Interviewer: What is the starting design, and how does it sit on its target?

The target, a bacterial methionine aminopeptidase: MVEIKTAAELALMRRASGIVAEVLALLKMEVRPGISTAELNSLAERGIRAREALPAFLGYRGYPAALCVSINEEVVHGIPDAKRIVRDGDLVSLDLGAVYRGFYGDAAITVAVGTVGPERSRLMEVTEASLSAALSEVRSGARLGDVCHAVEKLVTKNGMSVVREFTGHGIGRHLHEEPSIPNYGKPGTGVTLRPGMTLAIEPMVCLGNPGVVVKSDGWTAVSADGSCTAHFEHTVAVTEAGCEILSVISHG

The starting nanobody: EVQLVESGGGLVQAGDSLRLSCTASGRTLSGITVAWFRQAPGKEREFVSVIDRYDGRIDYADSVRGRFSISADSAKNTVYLQMNSLKPEDTAVYYCAVLNVLSRAVTPPPNLYAHWGQGTQVTVSS

Computed backbone of the complex, before any changes:
Amino acid sequence: MVEIKTAAELALMRRASGIVAEVLALLKMEVRPGISTAELNSLAERGIRAREALPAFLGYRGYPAALCVSINEEVVHGIPDAKRIVRDGDLVSLDLGAVYRGFYGDAAITVAVGTVGPERSRLMEVTEASLSAALSEVRSGARLGDVCHAVEKLVTKNGMSVVREFTGHGIGRHLHEEPSIPNYGKPGTGVTLRPGMTLAIEPMVCLGNPGVVVKSDGWTAVSADGSCTAHFEHTVAVTEAGCEILSVISHG
Amino acid sequence: EVQLVESGGGLVQAGDSLRLSCTASGRTLSGITVAWFRQAPGKEREFVSVIDRYDGRIDYADSVRGRFSISADSAKNTVYLQMNSLKPEDTAVYYCAVLNVLSRAVTPPPNLYAHWGQGTQVTVSS
């Protein structure tokens, strides 16, 4: 059963997701050659707590940090570490969640560090565009398979691969709620979307072949062929005619 | 590091029960997804059952649903697989594995599991 949020619940989710967006924007300004992933994590945790929220990932299923920092071939769940230093040419994916008054927000961005090559630049553009394509399919009455297929279609058209092992998810009072939202789908299938549903949609794309493996640290997922990857995510609410992106800075 | 040791396997007759144990060291299983897989000779490793120690979610492969049950004992840092009404087709090496992921996986395939036990043999004779 996919939960429908009330107006009051959506207001809390806007704040939770907005906090994530604000902190990710600050982190984006701080990503540079020479910064450690541990420093980025410290900034993220401080940023969340300063906004009267709690880091959603810290302690969740034993995860040891507030921020996932995934570099190049690392798809998701990269563990911040003082010895992991960002370098010129890197793609750095930052994934962050916050809990505000019992409600969750979740978002991710990928940042190009210094000068990246044309392949990595295109990977970022395609991944971000695939999120936009998915969001364009979100509206009352749409089928979840249409949303998920939009990611797969755009990524495959551009000669890249979707990560199939991890999915987006419903989100609300729990970080992960129904439904699961794969990066692929069959049009006309799946859950029918209704206003007030809240979804974390998060394309994960490999420049090369599909397939991931988990590193010996037990957390970090990497592309099996070692190719570069990118990850973008928004938390959104389904509306009558479209969706509201909740993981935005709400000041205008 | 998580180290996993399975035990409780053996030779039994069809219709019998066995209880497998998966004991972890180096880390608590609380908050971690733990699964059982099995592999018969010449076949690929297949999913049997999973328990999510964070939210308590439990699932089973269709071939074992209603016959097998998964449970945990936090004090012993152990996950159990109770196997009832065993059939010859249940003959396999049984492995436990742990999954550390933030994202929800629709079907947690073997390649997402970072740590595996060495396995325990279950043989069910007619």
């Amino acid at each position: 059963m996919v939960e429908i949020k009330t107006a009051a619940e959506l207001a809390l989710m806007r704040r939770a997701s907005g906090i994530v967006a604000e902190v990710l924007a600050l982190l984006k300004m701080e990503v540079r050659p020479g910064i450690s992933t541990a420093e980025l994590n410290s900034l993220a945790e401080r940023g969340i707590r300063a906004r009267e929220a709690l880091p959603a990932f810290l302690g969740y299923r034993g995860y040891p940090a507030a921020l996932c920092v995934s570099i190049n071939e690392e798809v998701v769940h990269g563990i911040p570490d003082a010895k992991r230093i960002v370098r010129d040419g890197d793609l750095v994916s930052l994934d962050l969640g916050a809990v505000y008054r019992g409600f969750y927000g979740d978002a991710a961005i990928t940042v190009a560090v210094g000068t990246v090559g044309p392949e990595r630049s295109r990977l970022m553009e395609v991944t971000e565009a695939s999120l936009s394509a998915a969001l364009s399919e979100v509206r009352s009455g749409a089928r979840l398979g249409d949303v998920c297929h939009a990611v797969e279609k755009l990524v495959t058209k551009n000669g890249m691969s979707v990560v199939r092992e991890f999915t987006g998810h419903g989100i609300g009072r729990h970080l992960h709620e129904e439904p699961s939202i794969p990066n692929y789908g069959k049009p006309g299938t799946g859950v029918t979307l209704r206003p007030g549903m809240t979804l974390a949609i998060e394309p994960m794309v490999c420049l090369g072949n599909p397939g991931v493996v988990v590193k010996s640290d037990g957390w970090t997922a990497v592309s099996a062929d070692g190719s570069c990857t990118a990850h973008f995510e928004h938390t959104v609410a389904v509306t009558e005619a479209g969706c509201e992106i909740l993981s935005v800075i709400s000041h205008g | 590091e998580v180290q996993l040791v399975e035990s409780g396997g053996g030779l039994v007759q069809a219709g019998d029960s066995l209880r497998l144990s998966c004991t972890a060291s180096g880390r608590t299983l609380s908050g971690i997804t733990v699964a059982w897989f099995r592999q018969a000779p010449g076949k690929e490793r297949e999913f049997v059952s999973v328990i999510d120690r964070y939210d308590g979610r439990i699932d089973y492969a269709d071939s074992v649903r209603g016959r097998f049950s998964i449970s945990a004992d936090s004090a012993k840092n152990t996950v159990y697989l109770q196997m009832n009404s065993l059939k010859p087709e249940d003959t396999a090496v049984y492995y436990c594995a742990v999954l550390n992921v933030l994202s929800r996986a629709v079907t947690p395939p073997p390649n997402l599991y970072a740590h595996w036990g060495q396995g325990t043999q279950v043989t069910v004779s007619s």

Designer: Numbering is sequential along each chain, not by an antibody scheme. The structures are models, so every binding effect is a prediction rather than a measurement. The binder's CDR3 nestles L102 among target F57, Y60, Y63, H77 and W219, while V101, S103 and L112 lean on target F166. From CDR2, D52 and D55 form salt bridges with target R61.

Interviewer: What do T33I in CDR1 and N111S in CDR3 do together?

Designer: Computed binding goes up. Binder residue 33 only grazes target R61, before and after. S111 gives up asparagine's hydrogen bond to target E165, keeps one to the V212 backbone and adds a backbone pairing with V214. A shorter side chain may let the loop settle against that strand, though the swaps share the credit. Both enter the template, the best design so far.

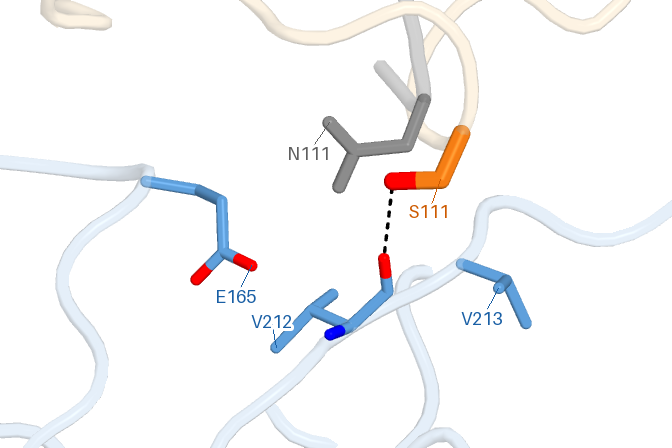
N111S near target E165, V212 and V213, with the old side chain gray, the new one orange and target residues blue. In every panel, a dashed line is a polar contact in that particular model; some don't hold up in repeat predictions, and the text doesn't count them.

Interviewer: How about S103T in CDR3?

Designer: Predicted affinity holds about level. Threonine still rests on target F166 but trades serine's hydrogen bonds with H77 for bonds to E202 and the T167 backbone. That looks like an even exchange, and the template keeps serine.

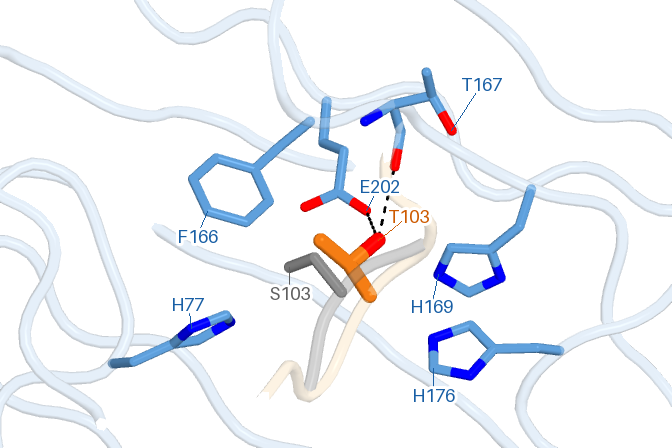
S103T amid target H77, F166, T167 and E202.

Interviewer: And D55E in CDR2?

Designer: Predicted affinity rises. In the current template, D55 hardly reaches target R61, whereas glutamate packs against it and forms a salt bridge. The extra methylene probably brings the negative charge within range. E55 is carried forward.

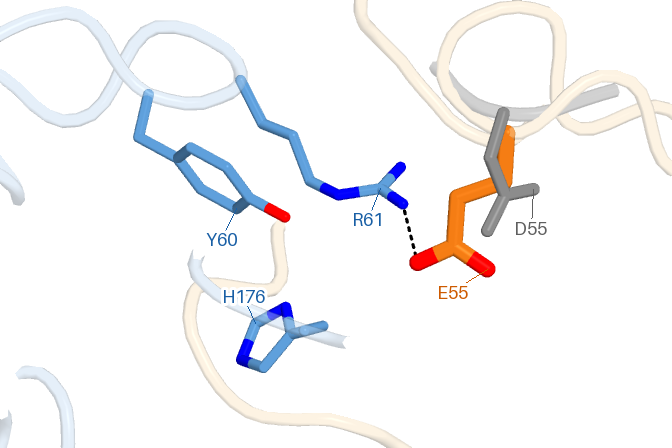
D55E beside target Y60, R61 and H176.

Interviewer: What happens with T107Y in CDR3?

Designer: It is predicted to be helpful and joins the template. Neither residue touches the target steadily. Binder V106 gains packing on target E165, while binder N100 and L102 each lose a hydrogen bond, so the contacts don't explain the gain.

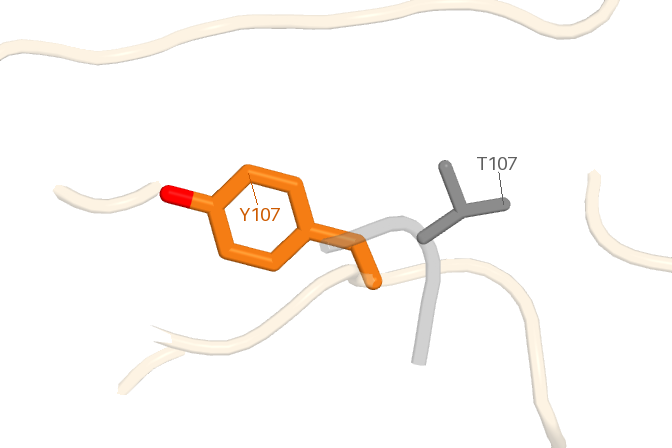
T107Y, with no target residue close enough to be drawn.

Interviewer: The next round pairs S103G with P109A, both in CDR3. The result?

Designer: Computed binding goes down, so neither stays. Glycine loses serine's contacts with target H77 and F166, making a backbone hydrogen bond to H176 instead. Alanine only brushes target E165, where proline was packed. Both swaps also make the backbone more flexible, but this round cannot apportion the loss.

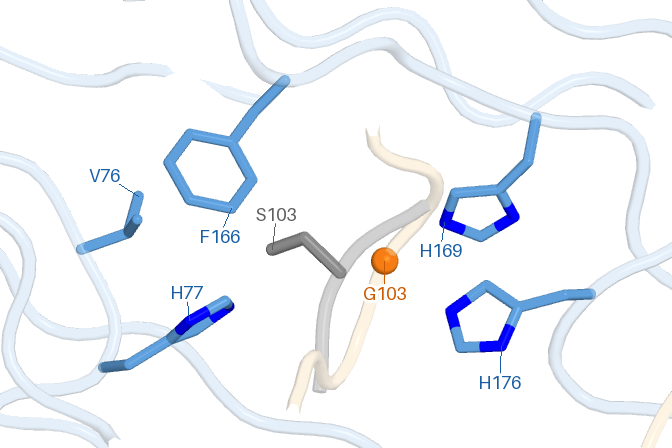
S103G near target H77, F166 and H176.

Interviewer: What about R104M with P109M, also in CDR3?

Designer: The pair is predicted to be harmful and is dropped. M104 keeps the backbone pairing with target T167 but loses arginine's salt bridge to E178 and hydrogen bond to S180. M109 packs on target R164 as well as E165, and binder E55 loses its salt bridge to target R61. The added packing apparently cannot cover the polar losses.

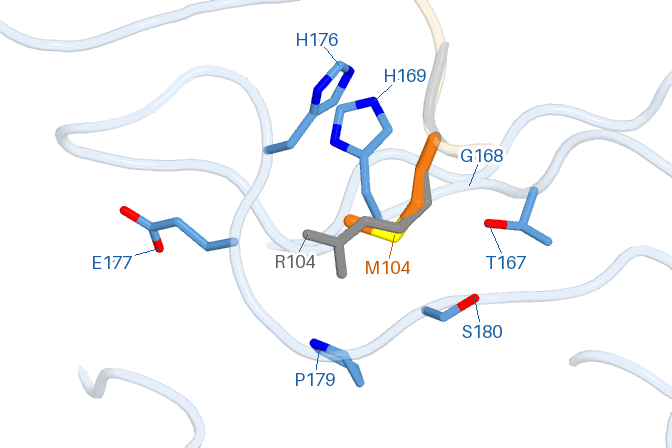
R104M among target T167, H169, H176 and S180.

Interviewer: How do the CDR3 swaps N100Y and S103I fare?

Designer: Predicted affinity falls sharply, and the template stands. Y100 packs on target G218 in addition to W219. I103 presses against target H77, F166, E202 and M204, but lacks serine's hydroxyl to bond with H77. A greasy side chain beside histidine and glutamate may be costly, though the tyrosine could also be responsible.

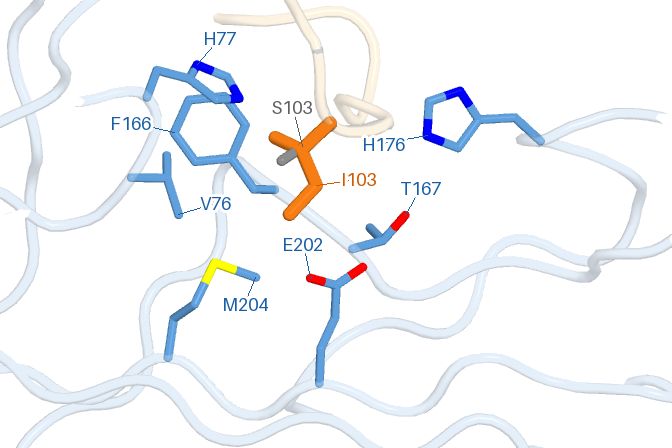
I103 of the S103I swap beside target H77, F166, E202 and M204.

Interviewer: And L102F, in the same loop?

Designer: Computed binding goes down steeply, so leucine stays. Phenylalanine keeps the packing on target F57, Y60, Y63 and H77 and also reaches C68, H176 and W219. However, the backbone hydrogen bond to H176 disappears, as does binder V101's to target R61. The rigid ring is probably too bulky for this pocket and displaces the loop.

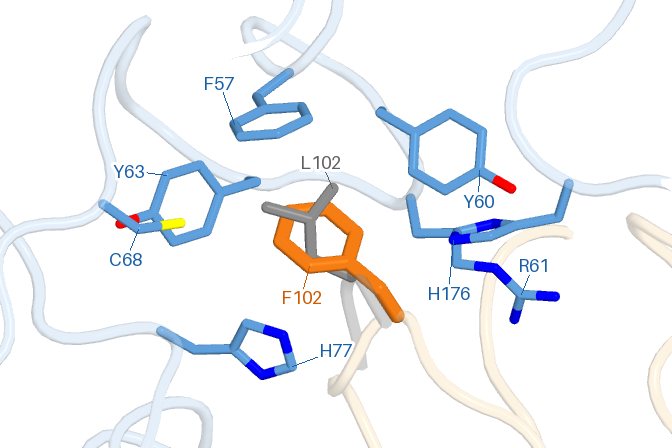
L102F among target F57, Y60, Y63, C68, H77 and H176.

Interviewer: What comes of D52Q in CDR2 with L112K in CDR3?

Designer: They are predicted to be very harmful and are set aside. The variant has no reliable placement on the target, so its contacts are unknown. Glutamine removes the charge that paired with target R61, and lysine puts a charge where leucine packed on target E165, F166 and V214. Either could matter.

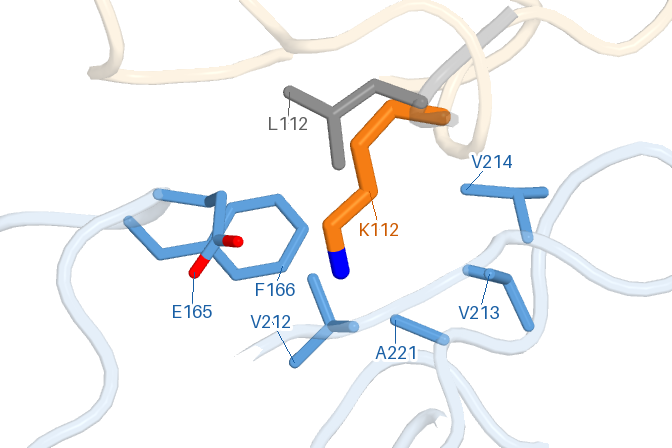
L112K laid onto the earlier design's pose, near target E165, F166 and V214.

Interviewer: What does R104M do alone?

Designer: Predicted affinity falls a long way, and the template keeps arginine. Methionine retains only a backbone hydrogen bond to target T167, losing the links to H176, E178 and S180. This suggests that arginine's charged, hydrogen-bonding tip matters. The loss is larger than with P109M alongside, so that swap may have partly compensated.

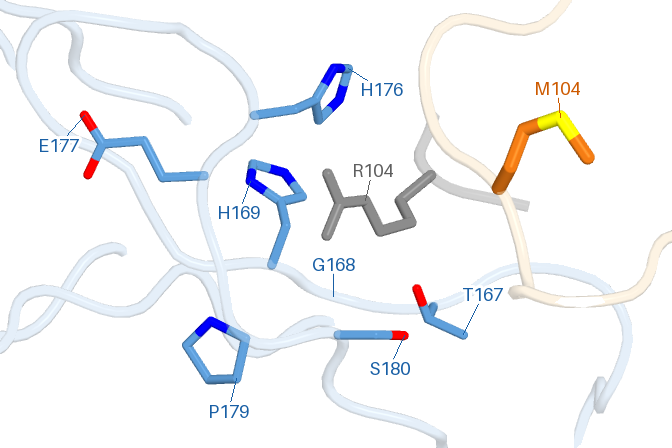
R104M near target T167, H176 and S180.

Interviewer: How does Y54F in CDR2 with L112F in CDR3 turn out?

Designer: Computed binding goes down heavily, and neither is kept. F54 still lies on target Y60 but loses R61. F112 adds target V212 to leucine's contacts, while binder A105, V106 and P109 lose their packing on target F166 or E165. The larger ring may lift the loop away, although tyrosine's missing hydroxyl could contribute too.

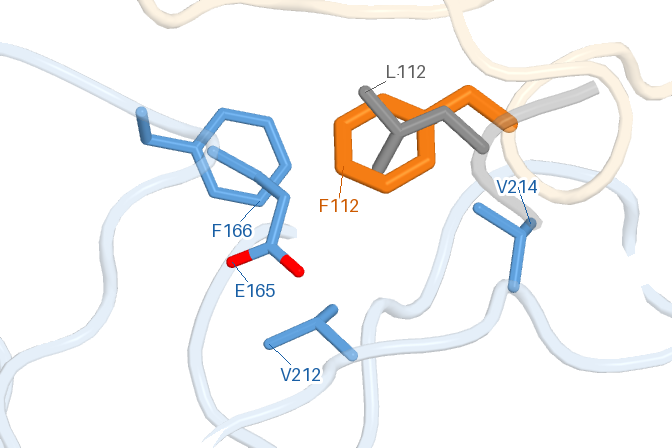
L112F against target E165, F166, V212 and V214.

Interviewer: And S103G by itself?

Designer: It is predicted to be harmless, with no gain to change the template. Glycine only skims target H77 and H176, so serine's contacts seem dispensable, perhaps offset as binder N100 bonds to the target G218 backbone and binder L102 packs on target W219. The earlier loss with P109A therefore points to that swap, or to the combination.

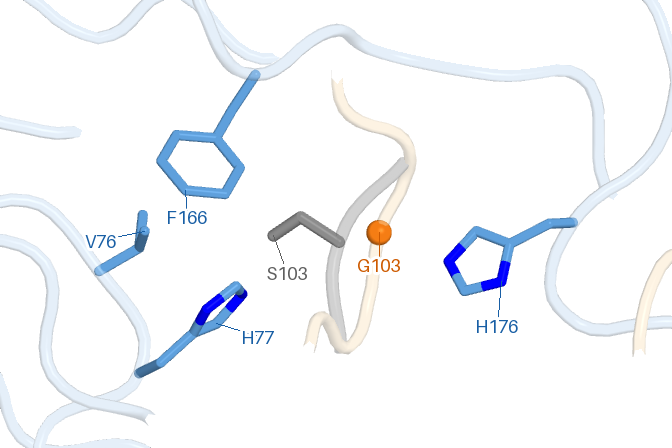
S103G near target V76, H77, F166 and H176.

Interviewer: What about L99M with N100R, in CDR3?

Designer: Predicted affinity rises, and both go into the template. Binder residue 99 has no stable target contact either way. R100 keeps asparagine's packing on target W219 and adds a hydrogen bond to the D217 backbone. Arginine's reach is a plausible reason, but a contribution from methionine cannot be excluded.

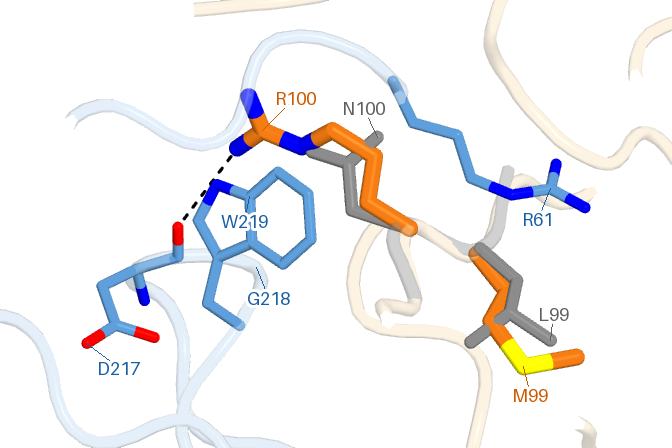
N100R and L99M, with target R61, D217, G218 and W219.

Interviewer: And I33F in CDR1 with A114S in CDR3?

Designer: Computed binding goes down markedly, so both are discarded. F33 packs on target R61, as I33 now does, and S114 rests on target G218, which alanine scarcely touched. Binder G31 loses its hydrogen bond to target R61, and binder E55 loses those to target Y60 and H176. The ring may crowd this region, but the two effects cannot be separated.

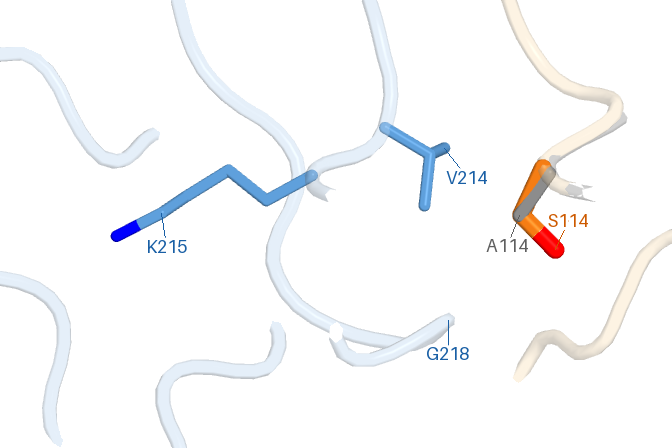
A114S near target V214, K215 and G218.

Interviewer: Which design comes out best overall?

Designer: The template with T33I, D55E, L99M, N100R, T107Y and N111S. Its predicted affinity is far above the start's, and its interface is modeled with confidence.

Its sequence: EVQLVESGGGLVQAGDSLRLSCTASGRTLSGIIVAWFRQAPGKEREFVSVIDRYEGRIDYADSVRGRFSISADSAKNTVYLQMNSLKPEDTAVYYCAVMRVLSRAVYPPPSLYAHWGQGTQVTVSS

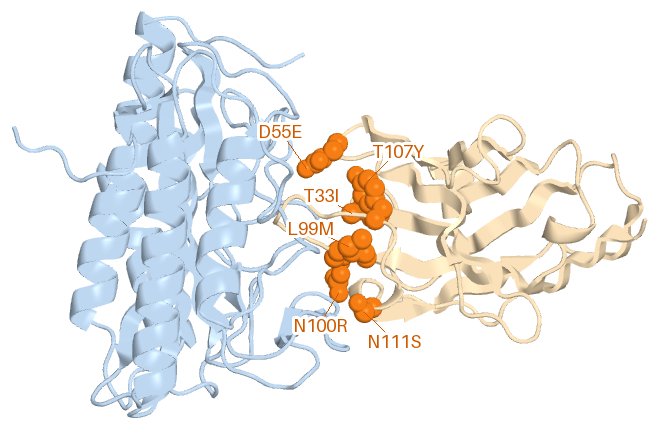
The whole final complex, with the target pale blue, the binder pale orange and side chains that differ from the start as orange spheres.

Interviewer: So what does this target want from a binder?

Designer: The predictions favor leucine at binder position 102 in the aromatic pocket, arginine at 104 facing target E178 and S180, and glutamate at 55 reaching target R61. They also favor tyrosine at 107, for unclear reasons. Position 103 accepts serine, threonine or glycine.

Evidence from paired swaps is less certain. It supports keeping binder D52, Y54 and I33 around target R61, R100 by target W219, P109 and L112 against target E165 and F166, and a small S111 along the target V212 to V214 strand.

Avoid phenylalanine at 102 and stripping the charge from 104, and be wary of added bulk at 33, 103 or 112. On this target, touching more residues often comes with weaker predicted binding, particularly when nearby hydrogen bonds or packing are lost.